Point mutations in a minibinder designed against a Stenotrophomonas RelE/ParE family toxin

The target was a type II toxin-antitoxin system RelE/ParE family toxin from Stenotrophomonas.

Target sequence: MGKKNKASKKGADKVGTAKKSQPVREFAFHGSAQDDLSDLPENIRDRFSVALTAVQHGLEPTIAFRHLHVSKGKSAIELKINGRPAYRVVYTTKRPGKVDVVYAGKKTAQGTDTAMMETVEKRLSNL

Starting binder sequence: MEEVRRLLRKLRKDPELRDSVEAIEDFIDYAERKGKLESEPGMSVVEEVLKVLLRKAKRVSKRRGSSEVEDLAKELLREYRKWRREVERAQAAQ

The two are predicted to dock like this:
């Protein structure tokens, strides 16, 4: 069937011709954050996934969160799922068109905020 | 949306699906409070997360040897899409 009017293109390289996408942010994962998020228990990952999907579309996350103020004027948002264990995901939307995920992990019994913040600061510095 | 919420409540009773369903309900509640439930991007977000829930329900059903939760999740996605089309049609008529 005639698929389209002009573009008679075979699905060979679609070299950057698709510019009509919706304005949805793209995820970018830094350091080990993608693997760390994938390694979370499935139920926890699903909850973060819904919240991150909302953020990807420009909405507020729908789970508990707080703003993190890190050194050098950088900022990020920390998503929180509490419990035993508790879990955290940190992202920023400062880069246009992106959701930069810089941390995912289980909160430890001690000093997790400090270790998390060092990781977040380091990964934000690479943006 | 009444049927969508009824089906979500049924699925929430399942311990393996409860957290996922609650996350979806939280988003729907948020969107409703902000007047964003009947507009983009809210409608697209809800449909996307319901598709993810269906994939999970399929895995659970396969492991259990029962189509019960998969059937409910399919019905949920169908009812949501029906509601979404009604909203979009009403908006196009304005």
């Amino acid at each position: 069937m005639g698929k389209k009017n002009k573009a008679s293109k075979k699905g060979a390289d679609k070299v950057g011709t698709a510019k009509k996408s919706q304005p949805v942010r793209e995820f970018a994962f830094h350091g080990s954050a993608q693997d760390d998020l994938s390694d979370l228990p499935e139920n926890i990952r699903d909850r973060f996934s819904v919240a991150l999907t909302a953020v990807q579309h420009g909405l507020e996350p729908t789970i508990a969160f707080r703003h993190l103020h890190v050194s050098k004027g950088k900022s990020a948002i920390e998503l929180k799922i509490n419990g035993r264990p508790a879990y955290r995901v940190v992202y920023t939307t400062k880069r246009p068109g992106k959701v930069d995920v810089v941390y995912a992990g289980k909160k430890t019994a001690q000093g997790t905020d400090t270790a998390m913040m060092e990781t977040v600061e380091k990964r934000l510095s690479n943006l | 949306m009444e049927e969508v919420r009824r089906l979500l409540r049924k699925l929430r009773k399942d311990p393996e699906l409860r957290d996922s369903v609650e996350a979806i309900e939280d988003f729907i509640d948020y969107a409703e409070r902000k007047g964003k439930l009947e507009s983009e991007p809210g409608m697209s977000v809800v449909e996307e997360v319901l598709k993810v829930l269906l994939r999970k329900a399929k895995r659970v059903s396969k492991r259990r040897g029962s189509s019960e939760v998969e059937d409910l999740a399919k019905e949920l996605l169908r009812e949501y899409r029906k509601w979404r089309r009604e909203v979009e049609r009403a908006q196009a008529a304005q």

All structures and effects on binding described here were computed, and none was measured experimentally.

(1) With the starting design as the template, Tyr30→Ile replaced a helix 2 residue that lay against target Glu60 and Thr62. The variant was expected to bind about equally well, and the template was unchanged. Ile30 touched only Thr62, suggesting that the tyrosine's contact with Glu60 contributed little.

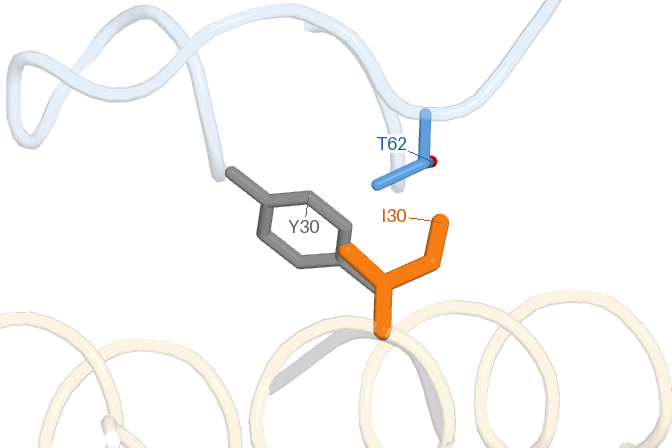
Tyr30→Ile beside target Thr62, with the old side chain in gray, the new one in orange and the target in blue. These views use one predicted model apiece and draw its polar contacts as dashes; the text counts only contacts that most of the models share.

(2) Val45→Lys altered a helix 3 residue resting on target Ala54 and His57. A much weaker binder was expected, and valine was retained. The complex could not be modelled reliably, but a long, charged side chain probably suited this partly nonpolar patch poorly.

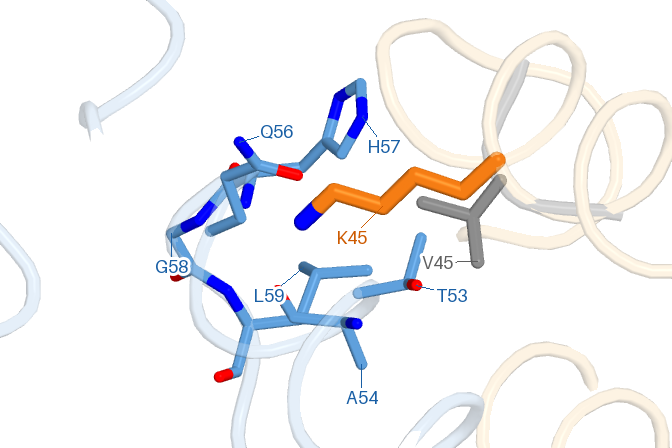
Val45→Lys with target Thr53, Ala54, Gln56, His57, Gly58 and Leu59.

(3) In helix 2, Ser20→Glu replaced a hydrogen-bond partner of target Asp46. This variant was expected to be a weaker binder and was dropped. Its placement was uncertain, although the larger, negatively charged glutamate may have been repelled by Asp46.

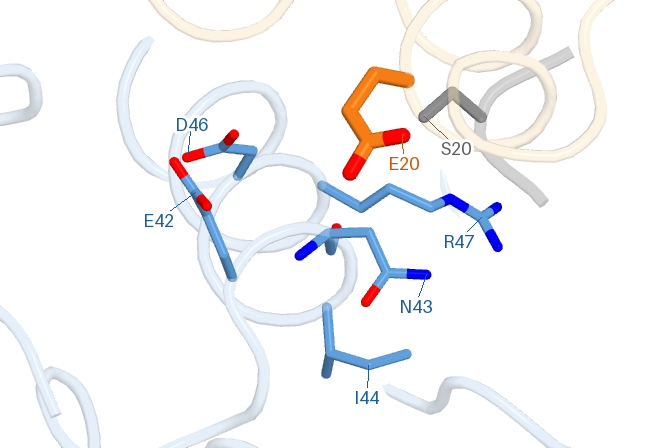
Ser20→Glu with target Glu42, Asn43, Ile44, Asp46 and Arg47.

(4) Glu48→Leu removed a helix 3 side chain that touched target Thr53 and hydrogen-bonded to His57. Predicted binding weakened, so glutamate stayed. Leu48 only grazed His57, and binder Val45 lost contact with target Ala54. The leucine side chain's inability to form hydrogen bonds was a likely cause.

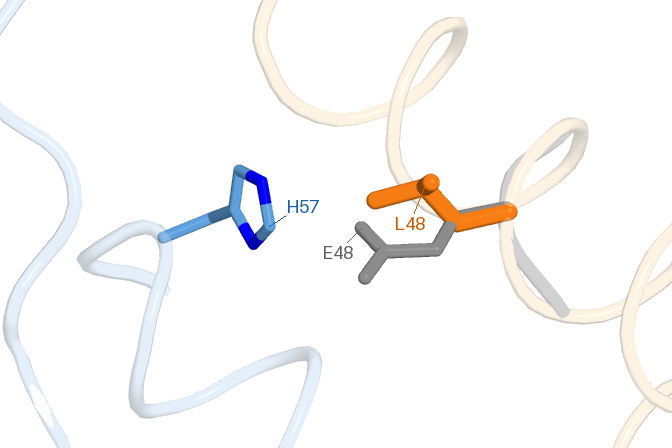
Glu48→Leu beside target His57.

(5) Val45→Thr exchanged a methyl group for a hydroxyl in the residue contacting target Ala54 and His57. The result was expected to be a far weaker binder and was not kept. No dependable binding arrangement emerged. Because the two side chains are similar in shape, the added polarity was probably responsible.

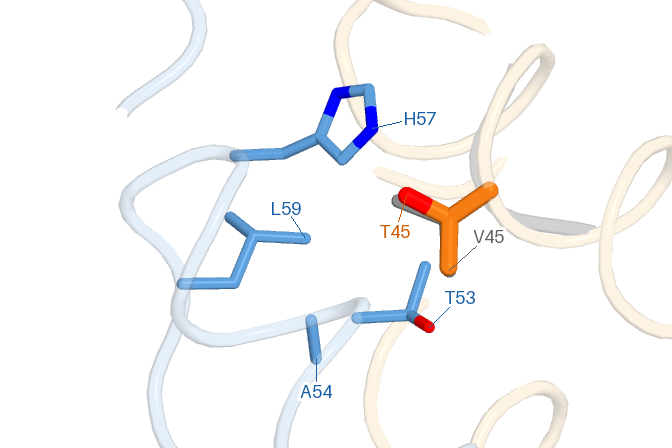
Val45→Thr with target Thr53, Ala54, His57 and Leu59.

(6) Ala23→Tyr enlarged a helix 2 residue that sat against target Arg47 and Val50. A weaker binder was expected, and alanine remained. The model could not place this variant with certainty; the aromatic ring may have been too bulky where the helix approached the target.

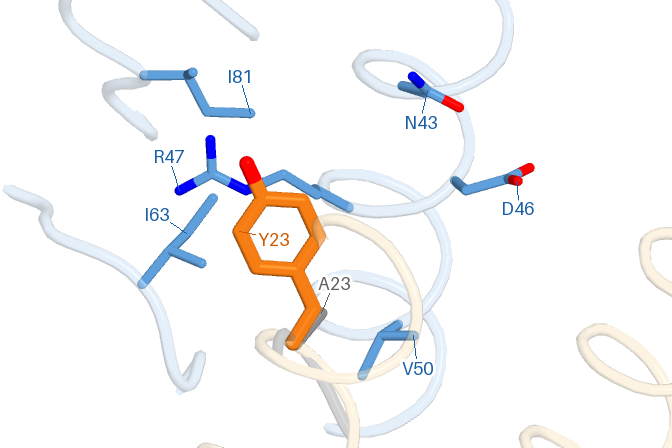
Ala23→Tyr with target Asn43, Asp46, Arg47, Val50, Ile63 and Ile81.

(7) Asp19→Ser changed a helix 2 residue in contact with target Arg47. The variant was expected to be a much stronger binder and became the template. Ser19 lay against target Glu42 and Asn43 and hydrogen-bonded to Asp46, while binder Glu40 gained contact with target Lys20. Replacing a carboxylate with a small, neutral hydrogen-bond donor plausibly relieved repulsion from this acidic patch.

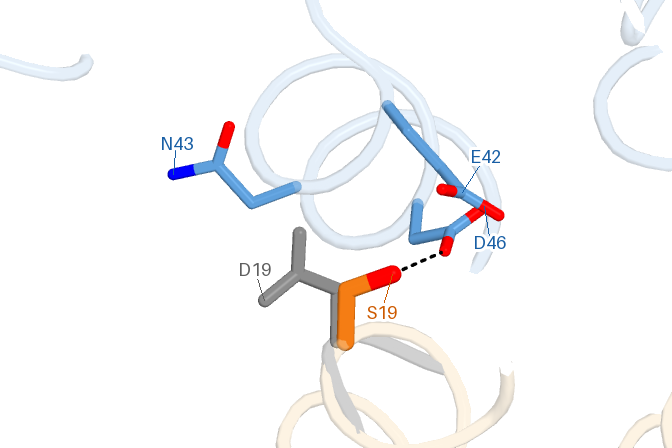
Asp19→Ser with target Glu42, Asn43 and Asp46.

(8) Lys56→Ser shortened a helix 3 residue that formed salt bridges with target Glu42 and Asp46 in the new template. Predicted binding fell sharply, and lysine was kept. Ser56 had no consistent target partner, the binder shifted, and its Glu40 no longer met target Lys20. The acidic patch apparently favored lysine's reach and positive charge.

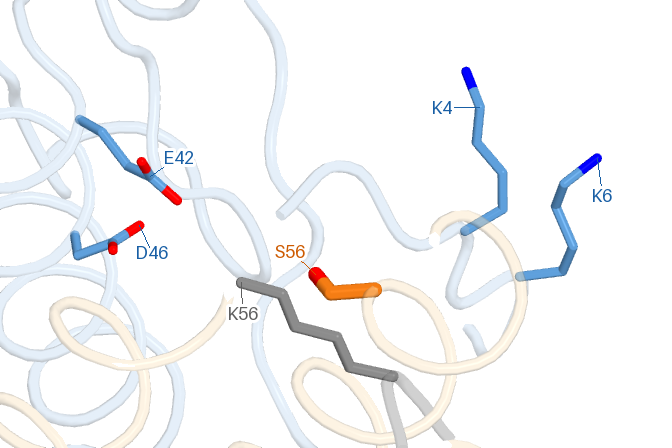
Lys56→Ser with target Lys4, Lys6, Glu42 and Asp46.

(9) Pro41→Leu altered an early helix 3 residue touching target His57 and Leu59. Expected binding was essentially unchanged, and the template stood. Leu41 met target Gly58 and Leu59, the binder moved, and its Ser19 lost contact with target Asn43. One nonpolar contact seemed to substitute for another.

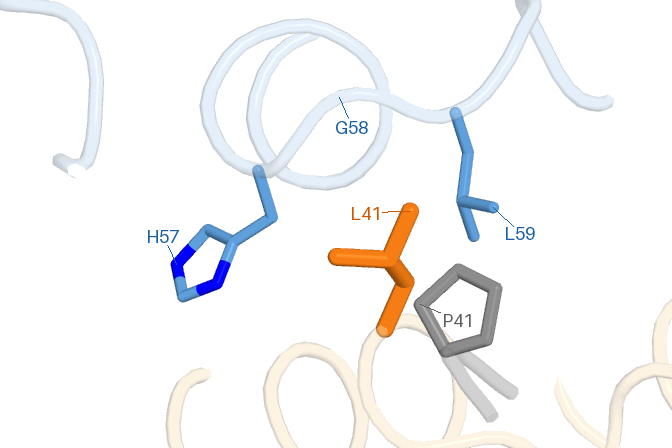
Pro41→Leu with target His57, Gly58 and Leu59.

(10) Val49→His replaced a helix 3 residue lying on target Val50 and Thr53. A stronger binder was expected, and the mutation joined Ser19 in the template. His49 kept both contacts, reached target Ser49 and hydrogen-bonded to Thr53, so its polar ring probably suited these hydroxyl-bearing neighbors. Binder Val45 traded target Ala54 for Thr53, and binder Glu48 regained its hydrogen bond to target His57. Binder Ser20 lost its bond to target Asp46, and binder Glu40 its contact with target Lys20.

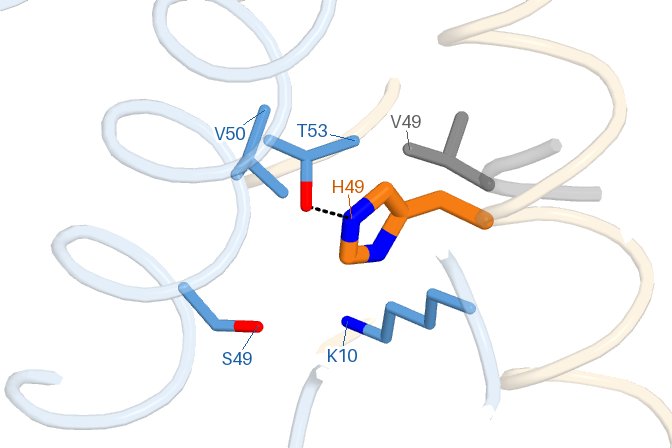
Val49→His with target Lys10, Ser49, Val50 and Thr53.

(11) Val45→Ala trimmed the side chain now touching target Thr53 and His57. This was expected to give a much weaker binder and was discarded. No reliable complex was obtained. Although nonpolar, alanine was presumably too small to fill the space that valine occupied.

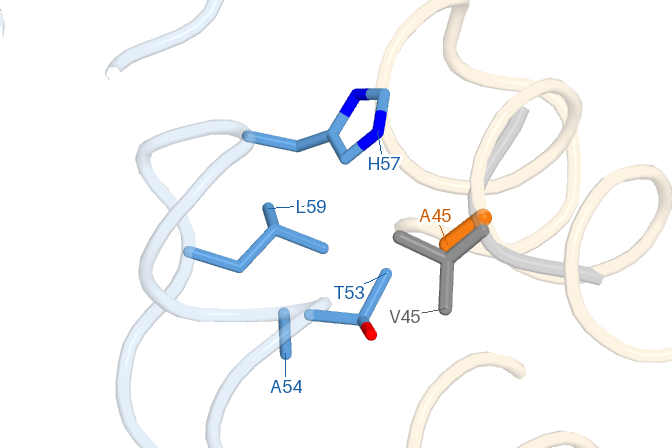
Val45→Ala with target Thr53, Ala54, His57 and Leu59.

(12) Gly42→Ile added a side chain at a helix 3 position that only brushed target Leu59. The variant was expected to be a comparable binder and was not adopted. Ile42 settled against Leu59, but binder Phe27 lost that same partner and binder Ser19 lost target Asn43, possibly cancelling any gain.

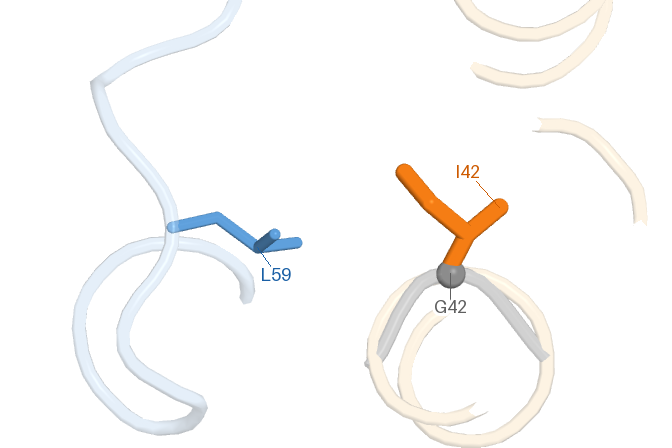
Gly42→Ile beside target Leu59.

(13) Gln91→Asn shortened a helix 4 residue with no persistent target contact. Predicted binding stayed about level, and glutamine was retained. Asn91 likewise found no lasting partner, consistent with a position that contributed little to the interface.

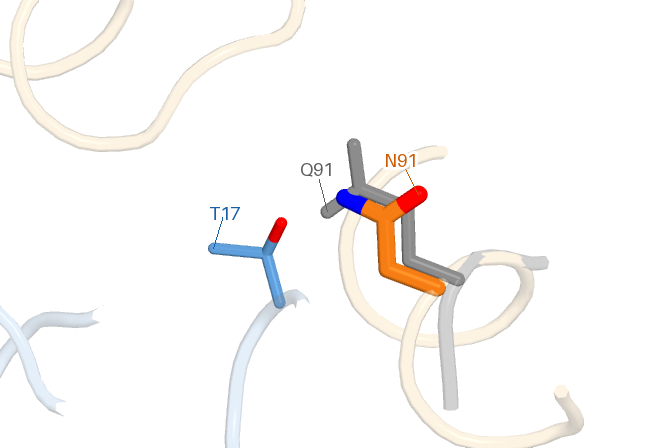
Gln91→Asn with target Thr17.

(14) Val45→Tyr introduced an aromatic ring where valine met target Thr53 and His57. A far weaker binder was expected, so the template was left alone. The bound arrangement was uncertain. Tyrosine was probably too large, which together with the lysine, threonine and alanine variants suggested a site selective for both size and nonpolar character.

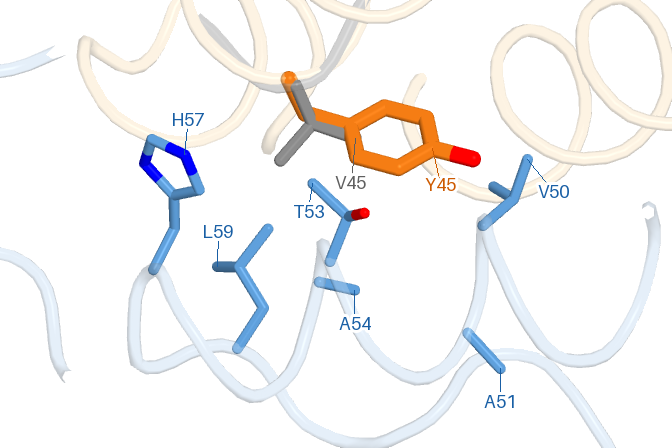
Val45→Tyr with target Val50, Ala51, Thr53, Ala54, His57 and Leu59.

(15) Tyr30→Trp enlarged a helix 2 residue that by then touched only target Thr62. The variant was expected to be a stronger binder and became the template. Trp30 spanned target Leu59, Glu60 and Thr62. Binder Lys34 gained a salt bridge with target Glu60, and binder Val45 and Glu48 regained target Ala54 and Thr53, respectively. The broad indole probably covered this loop more fully than either tyrosine or isoleucine could.

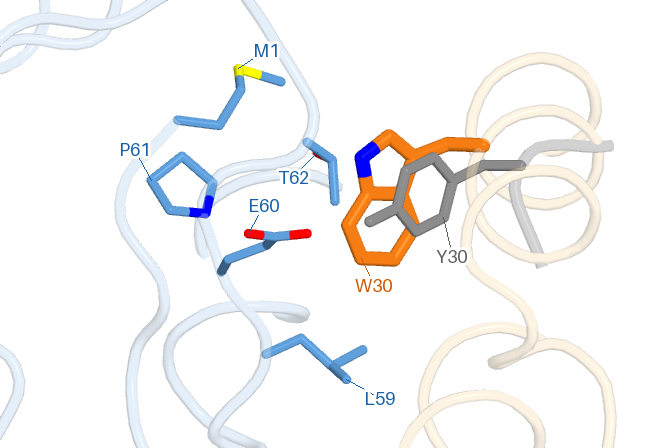
Tyr30→Trp with target Met1, Leu59, Glu60, Pro61 and Thr62.

(16) Lys36→Gln neutralized a binder loop residue resting against target Leu59. Neither a stronger nor a weaker binder was expected, and lysine stayed. Gln36 preserved the contact, although binder Glu48 lost target Thr53. The charge at position 36 therefore seemed unimportant.

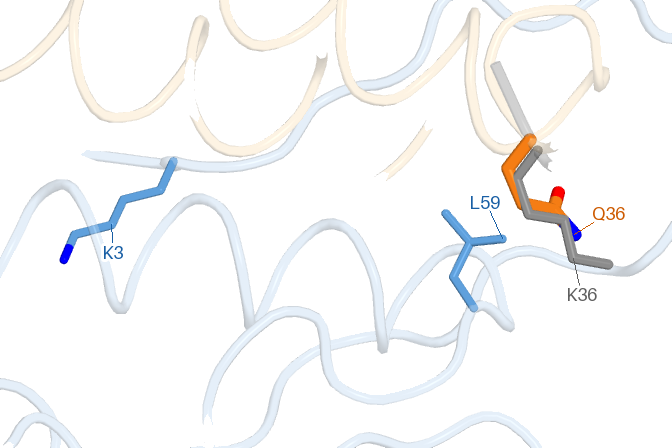
Lys36→Gln with target Lys3 and Leu59.

The best design combined Asp19→Ser, Val49→His and Tyr30→Trp. It was expected to be a much stronger binder than the starting design, and its interface was modelled with confidence.

Final binder sequence: MEEVRRLLRKLRKDPELRSSVEAIEDFIDWAERKGKLESEPGMSVVEEHLKVLLRKAKRVSKRRGSSEVEDLAKELLREYRKWRREVERAQAAQ

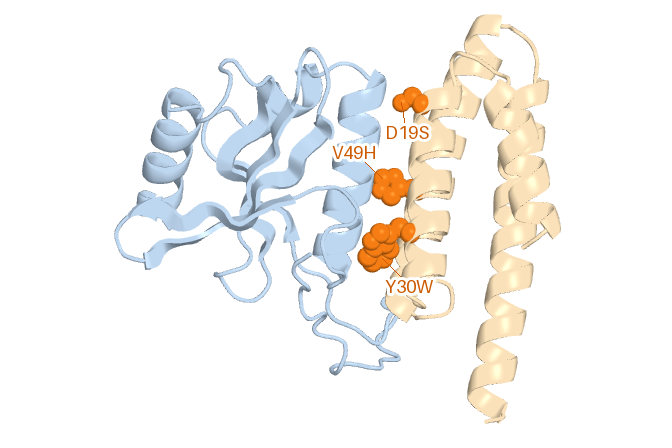
The final complex, with the target in pale blue, the binder in pale orange and the side chains of binder Ser19, Trp30 and His49 as orange spheres.

Overall, the predictions favored an interface carried by binder helices 2 and 3. Facing target Glu42 and Asp46, they preferred a small, neutral hydrogen-bonding residue at position 19 (Ser) and a long, positive one at 56 (Lys), with Ser20 and Ala23 left small. Along the target helix from Ser49 to His57, they favored the compact, nonpolar binder Val45, with Glu48 and His49 supplying hydrogen bonds. Over the target loop from Leu59 to Thr62, they preferred a large aromatic residue at position 30 (Trp), beside binder Phe27 and Lys34, which made contacts but were never varied.

The predictions argued against acidic residues at binder positions 19 and 20, bulk at 23, loss of the hydrogen bond at 48 and removal of the lysine at 56. Every replacement tried for Val45, whether charged, polar, smaller or larger, was strongly disfavored. The single mutations tried at positions 36, 41, 42 and 91 made little predicted difference.